The nanobody in this study covered a largely helical surface of an antibiotic biosynthesis monooxygenase domain protein from Leadbettera azotonutricia, where nonpolar side chains lay among charged ones and next to a β-strand. All structures were computed, and each effect on binding was inferred from how the modelled interface scored, without any measurement.

Target: MKPCSCLLYLFSMLIRYNTAITLIRKDYMVKVIATNYLNPDKAKDAEPIFRELIAATRKEKGCIEYRLFKKNGEPGVYVFIEEWESQPILDKHMASEHFTRLIPQIDKFKIKDMGVQILEEFK

Starting nanobody: EVQLQASGGGFVQPGGSLRLSCAASGSTPSLVIMGWFRQAPGKEREFVSAIFKYYGGRSYYADSVKGRFTISRDNSKNTVYLQMNSLRAEDTATYYCAPVEIGDGNFEPLYWGQGTQVTVSS

Backbone model:
């Protein structure tokens, strides 16, 4: 049975497609540090809202890490350390029902805008 | 409910610039994602750009406008802007702003305000 030119062409297209998909996924893993500056006198009232946000977010496909820390020595400062499989996955998180409902509620406790660092791993 | 008014359109020569504004008024729920869309005569409305309220105002662009258009947001004024540079005849359209959600990888408008006409004459 002789190989067909169409089969060689299709094989070449499949290799390029797979390579492009793999490189895109690997090159775009996203690390985030998000600092929330809350009124120290009211910050405890936001903690149940943070707990709900954390619980829902950890169920999202492509959420690798989602942890909240109280910054030592700075009352009212809460730091998210996050990791996502890709930028499109992080975009879906920001558009999610739980994010769009809960983040505005947390905003009511903030004394200034959230500090955001979006990082790429150095290898 | 939120009332959205796009403004700042006009007549401009190719290569020129315009800045569009979108003011939100009325009942003001948090508008996490705002977008610009456009409709040329005889065509479907198409996505132009979107901006998030959070994460430093992450912004996205249709391929046709990347490098020429810049979306921005002033949260204190509840206003979104579209700076349009290097305008071309194919940018001629009515421009609309809308609150947006993400469905299946696309920015989907929730509802529309009145648009503003942009005409690029060549």

Numbering runs sequentially along each chain rather than by an antibody scheme. All mutations were in the nanobody, and each design was built on and compared with the best so far, called the reference.

## Design 1: K53G and Y54F

In CDR2, K53 grazed target D107, while Y54 hydrogen-bonded to it and lay against target F99, I103 and M114. With K53G and Y54F, the modelled interaction got weaker. No reliable pose emerged. Phenylalanine lacks the hydroxyl for that bond, and glycine may have loosened the loop, so either could have been responsible.

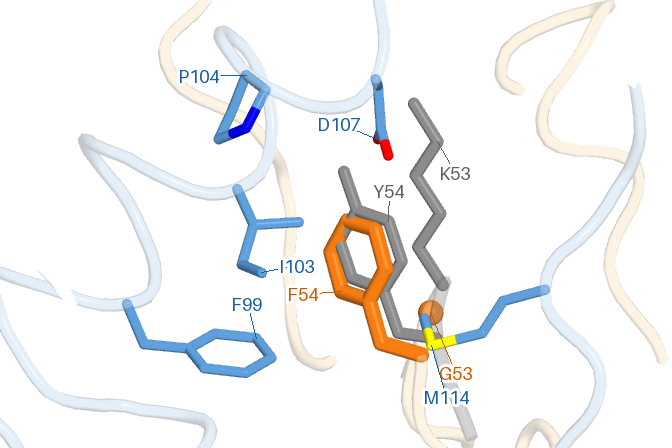
Y54F and K53G near target F99, I103, D107 and M114, with old side chains gray, new ones orange and target residues blue. The close-ups each come from a single predicted structure, whose polar contacts are dashed; the description keeps to bonds found in a majority of the models.

## Design 2: K53R and I102F

K53R altered the lysine beside target D107, and I102F replaced a CDR3 residue resting on target D91 and A95. The design scored level with the reference and was not kept. R53 formed a salt bridge with D107, but F102 retained only A95, so a gain may have offset a loss.

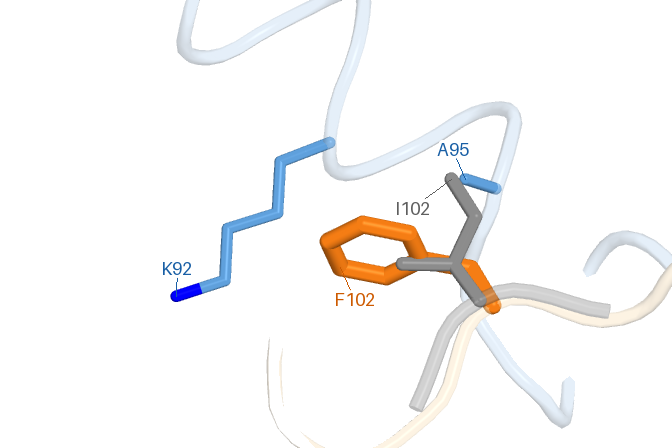
I102F near target K92 and A95, with the old binder laid onto the new pose.

## Design 3: Y54F and R58G

Y54F again removed the hydroxyl near target D107, while R58G removed a CDR2 side chain touching target Q87. The pair was predicted to be damaging. The pose was uncertain, perhaps because two polar contacts were given up together.

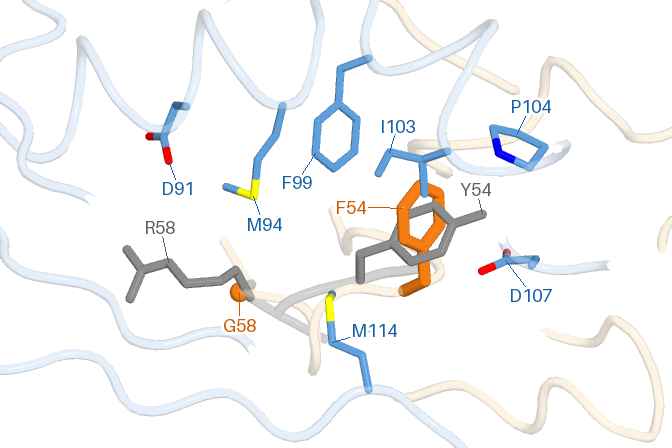
Y54F and R58G laid onto the earlier pose, near target D91, F99, I103 and D107.

## Design 4: Y55V and R58L

Y55 in CDR2 contacted target V32, L90, M94, F99, M114 and V116 and hydrogen-bonded to target E82; R58 touched target Q87. Y55V with R58L scored below the reference. No dependable complex was obtained. Neither new side chain can hydrogen-bond, and valine has little of tyrosine's reach, which may explain the result.

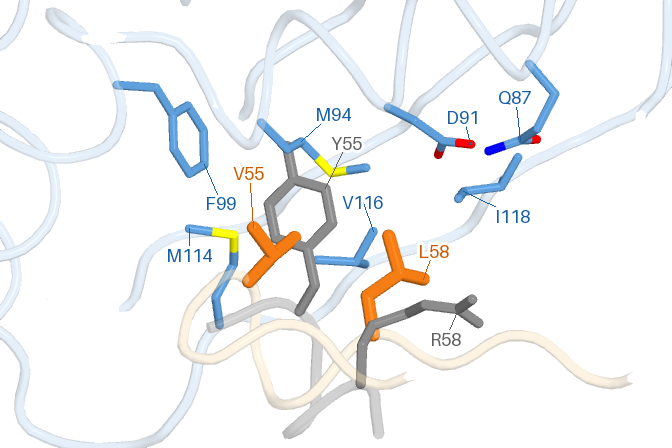
Y55V and R58L near target Q87, D91, M94, M114 and V116.

## Design 5: S30D and L110K

S30D changed a CDR1 residue lying on target P104, and L110K changed a CDR3 residue with no stable target contact. The modelled interaction got much stronger, and this became the reference. Neither new residue touched the target consistently, although nanobody P29 now met target T100. The contacts did not explain so large a gain.

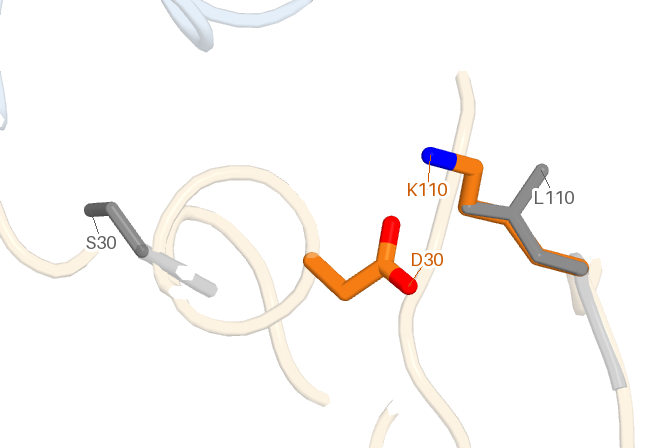
S30D and L110K, with the old binder laid onto the new pose and no target residue close enough to draw.

## Design 6: I33V and E101L

I33V shortened a CDR1 side chain on target A95, and E101L replaced a CDR3 glutamate that had no regular partner. The design was superior by the score, and both mutations were carried forward. In a shifted pose, V33 kept A95, L101 lay against target S96 and T100, and nanobody F52 also reached A95. Exchanging a charge for a nonpolar group may have helped the loops settle on the helix, though neither mutation was tested alone.

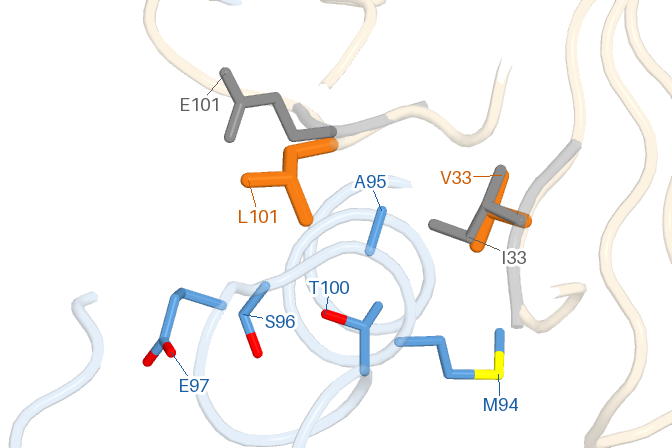
E101L and I33V near target A95, S96 and T100, with the old binder laid onto the new pose.

## Design 7: F52L and Y54F

F52 in CDR2 covered target D91, M94 and A95, and Y54 still hydrogen-bonded to target D107. Combining F52L with Y54F scored far below the reference. The complex could not be placed with confidence. Leucine probably covered the helix less well than the ring. All three designs containing Y54F had now lost, but always with a second mutation.

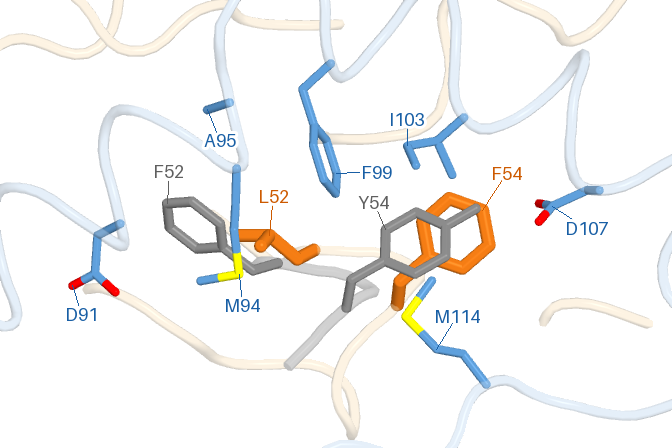
Y54F and F52L near target M94, A95, F99 and D107.

## Design 8: V32I and Y55E

V32I enlarged a CDR1 residue on target F99, T100 and P104, while Y55E replaced the tyrosine bonded to target E82 and surrounded by nonpolar groups. The pair was predicted to be severely damaging. I32 added target I103, but the pose moved, E55 found no lasting partner and Y54 lost its bond to target D107. A carboxylate was probably ill suited to a nonpolar site that already held a glutamate.

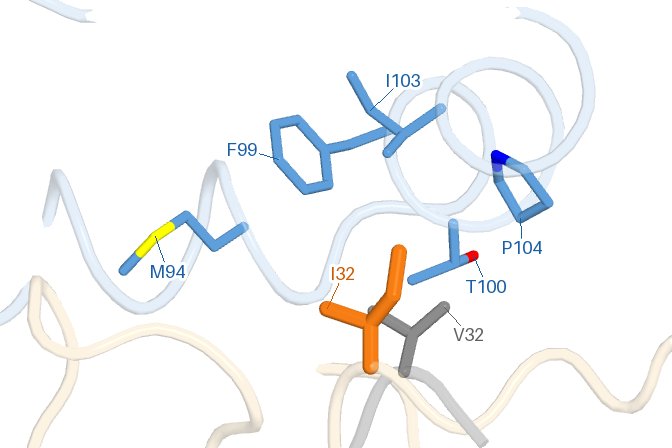
V32I near target F99, T100, I103 and P104.

## Design 9: F52P, I102L and N106G

F52P removed the ring on target D91, M94 and A95. I102L altered a residue touching target D91, K92 and A95, and N106G one with no persistent contact. The modelled interaction got much weaker. In the displaced pose, P52 was disengaged, while L102 kept K92 and a backbone hydrogen bond to A95. Loss of the ring was a plausible cause, consistent with design 7.

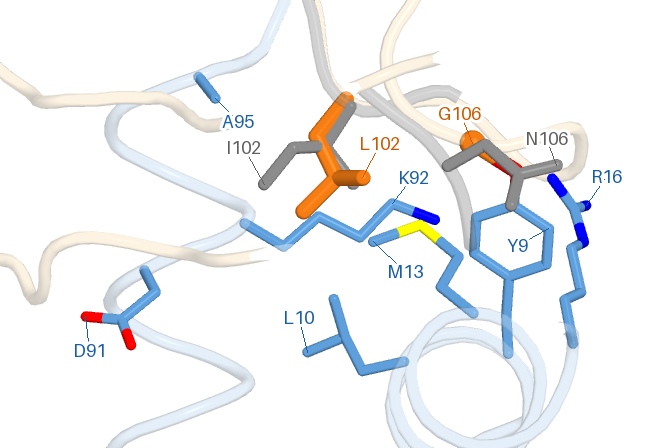
I102L and N106G, with target residues including M13, D91, K92 and A95.

## Design 10: V32F and V33F

V32F and V33F put rings in place of valines that touched target F99, T100 and P104, and target A95, respectively. The result was far inferior by the score. No credible pose was found, suggesting too little room for both rings against the helices.

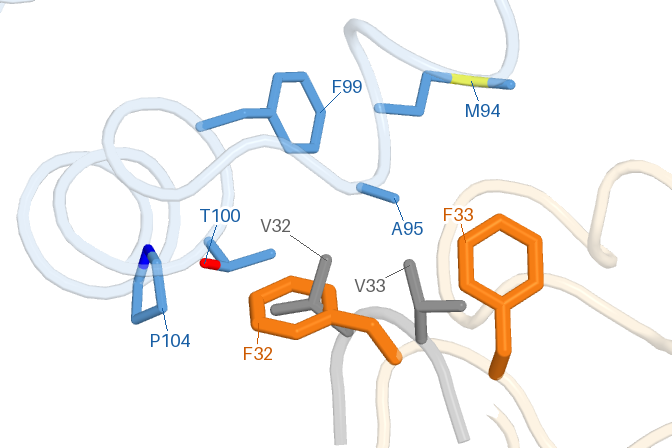
V32F and V33F near target A95, F99, T100 and P104.

## Design 11: R58Y and G105S

R58 by now formed a salt bridge with target D91 besides touching target Q87, whereas G105 in CDR3 had no stable contact. R58Y with G105S scored well below the reference. The pose was unresolved. Tyrosine cannot supply the salt bridge, though serine may also have restricted the loop.

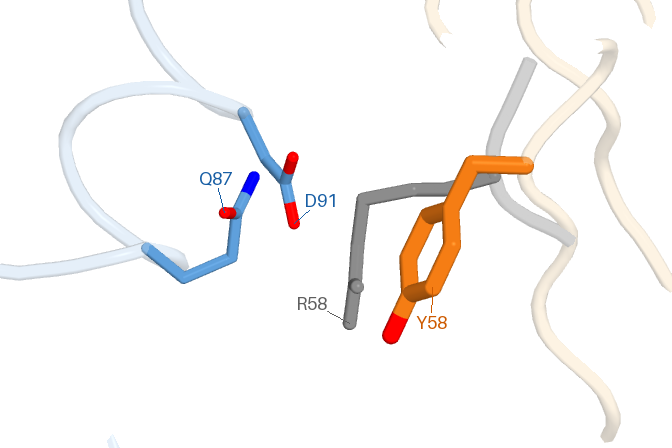
R58Y laid onto the earlier pose, near target Q87 and D91.

## Design 12: N106G and F107W

N106G and F107W changed two CDR3 residues, neither in regular contact with the target. The pair was predicted to be advantageous and entered the reference. The new residues also made no steady contact, but nanobody L101 reached target A95 and nanobody D104 formed a salt bridge with target K92. The benefit may have come indirectly through loop shape.

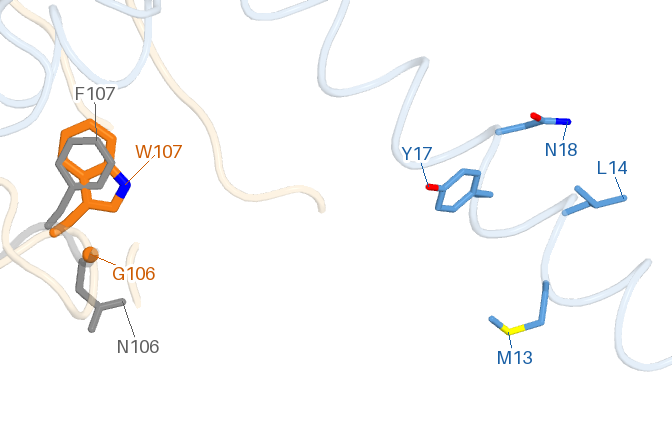
N106G and F107W with target M13, L14, Y17 and N18.

## Design 13: D30S and L31E

D30S restored the original serine where aspartate now rested on target P104, and L31E charged a neighbor with no consistent contact. The modelled interaction got weaker. Neither new residue engaged the target. This fitted a useful role for D30, but E31 could equally have been the cause.

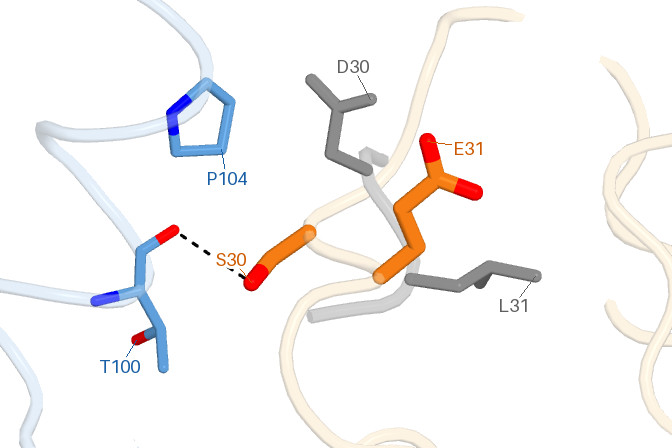
D30S and L31E near target T100 and P104.

## Design 14: Y55Q, G56D and V100A

Y55Q replaced the tyrosine that bonded to target E82 and touched target L90, M94, M114 and V116, among others. G56D changed a residue without stable contacts, and V100A one that grazed target A95. The design scored above the reference and replaced it.

The pose shifted. Q55 hydrogen-bonded to target Q87 and D91 and lay against target M94 and I118. D56 made no steady contact, and A100 only brushed target T100. Nanobody D30 gained a salt bridge with target K110 and a backbone bond to target D107, while Y54 left target F99 and I103. Unlike valine or glutamate, glutamine can donate side-chain hydrogen bonds, which may have supported this arrangement, although its effect was not isolated.

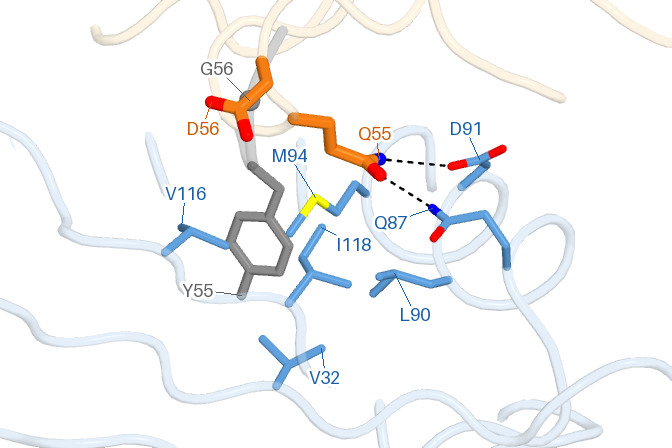
Y55Q and G56D near target Q87, D91, M94 and I118.

## Design 15: D30E and K53L

D30E lengthened the side chain paired with target K110, and K53L replaced a lysine now paired with target D113. Each old residue also lay near like charges. The design was greatly inferior by the score. E30 touched only target P104, L53 lost contact, and the altered pose broke the bond from Q55 to target Q87. The two salt bridges had probably helped to hold the orientation.

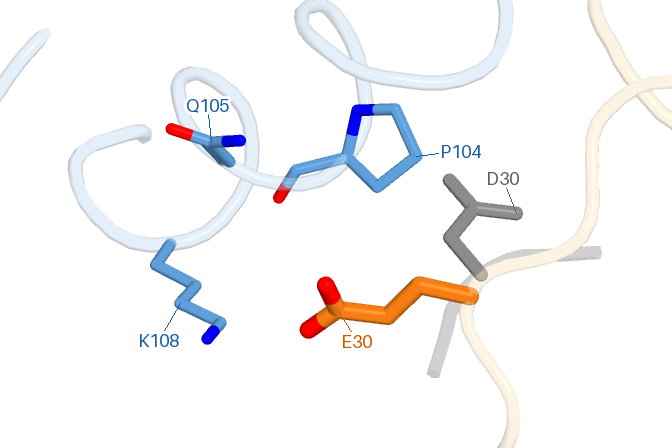
D30E near target P104, Q105 and K108, with the old binder laid onto the new pose.

## Design 16: P29Y and V32D

P29Y replaced a CDR1 proline on target P104, and V32D a valine on target F99, T100 and I103. Together they were predicted to be highly damaging. Y29 reached target P104, D107 and K108, but D32 gave up the valine's packing and sat near the like charge of D107, and nanobody D30 lost its salt bridge. Charge repulsion and lost packing probably outweighed the added contacts.

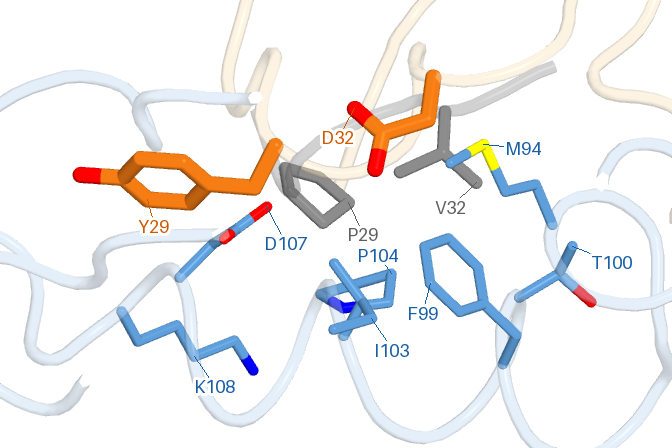
V32D and P29Y near target F99, T100, I103, P104 and D107.

## The resulting nanobody

Design 14 was the best overall, scoring far above the start with a confidently predicted interface. It carried S30D, I33V, Y55Q, G56D, V100A, E101L, N106G, F107W and L110K.

Final nanobody: EVQLQASGGGFVQPGGSLRLSCAASGSTPDLVVMGWFRQAPGKEREFVSAIFKYQDGRSYYADSVKGRFTISRDNSKNTVYLQMNSLRAEDTATYYCAPALIGDGGWEPKYWGQGTQVTVSS

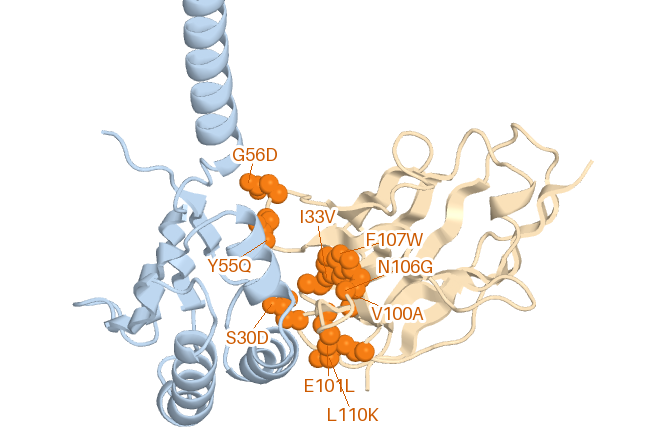
The whole final complex, with the target pale blue, the nanobody pale orange and side chains that differ from the start as orange spheres.

## What the target favored

The predictions favored close nonpolar packing on target M94, A95, F99 and I103, supplied by small side chains at nanobody positions 32 and 33, a ring at 52 and isoleucine at 102. In the final model, nanobody Y54 covered target M114 and V116, W107 touched target A95, and nanobody K110 hydrogen-bonded to target T100.

Around this center, the models favored matched polar groups: nanobody Q55, R58 and Y60 at target D91, the first two also meeting Q87, with aspartate at 30 facing target K110 and lysine at 53 facing target D113.

Designs scored worse with acids at 32 or 55, valine at 55, rings at both 32 and 33, or replacements for F52, Y54 or R58, and when the salt bridges at 30 and 53 were lost. Because mutations always came in groups, these preferences remain inferences from combinations.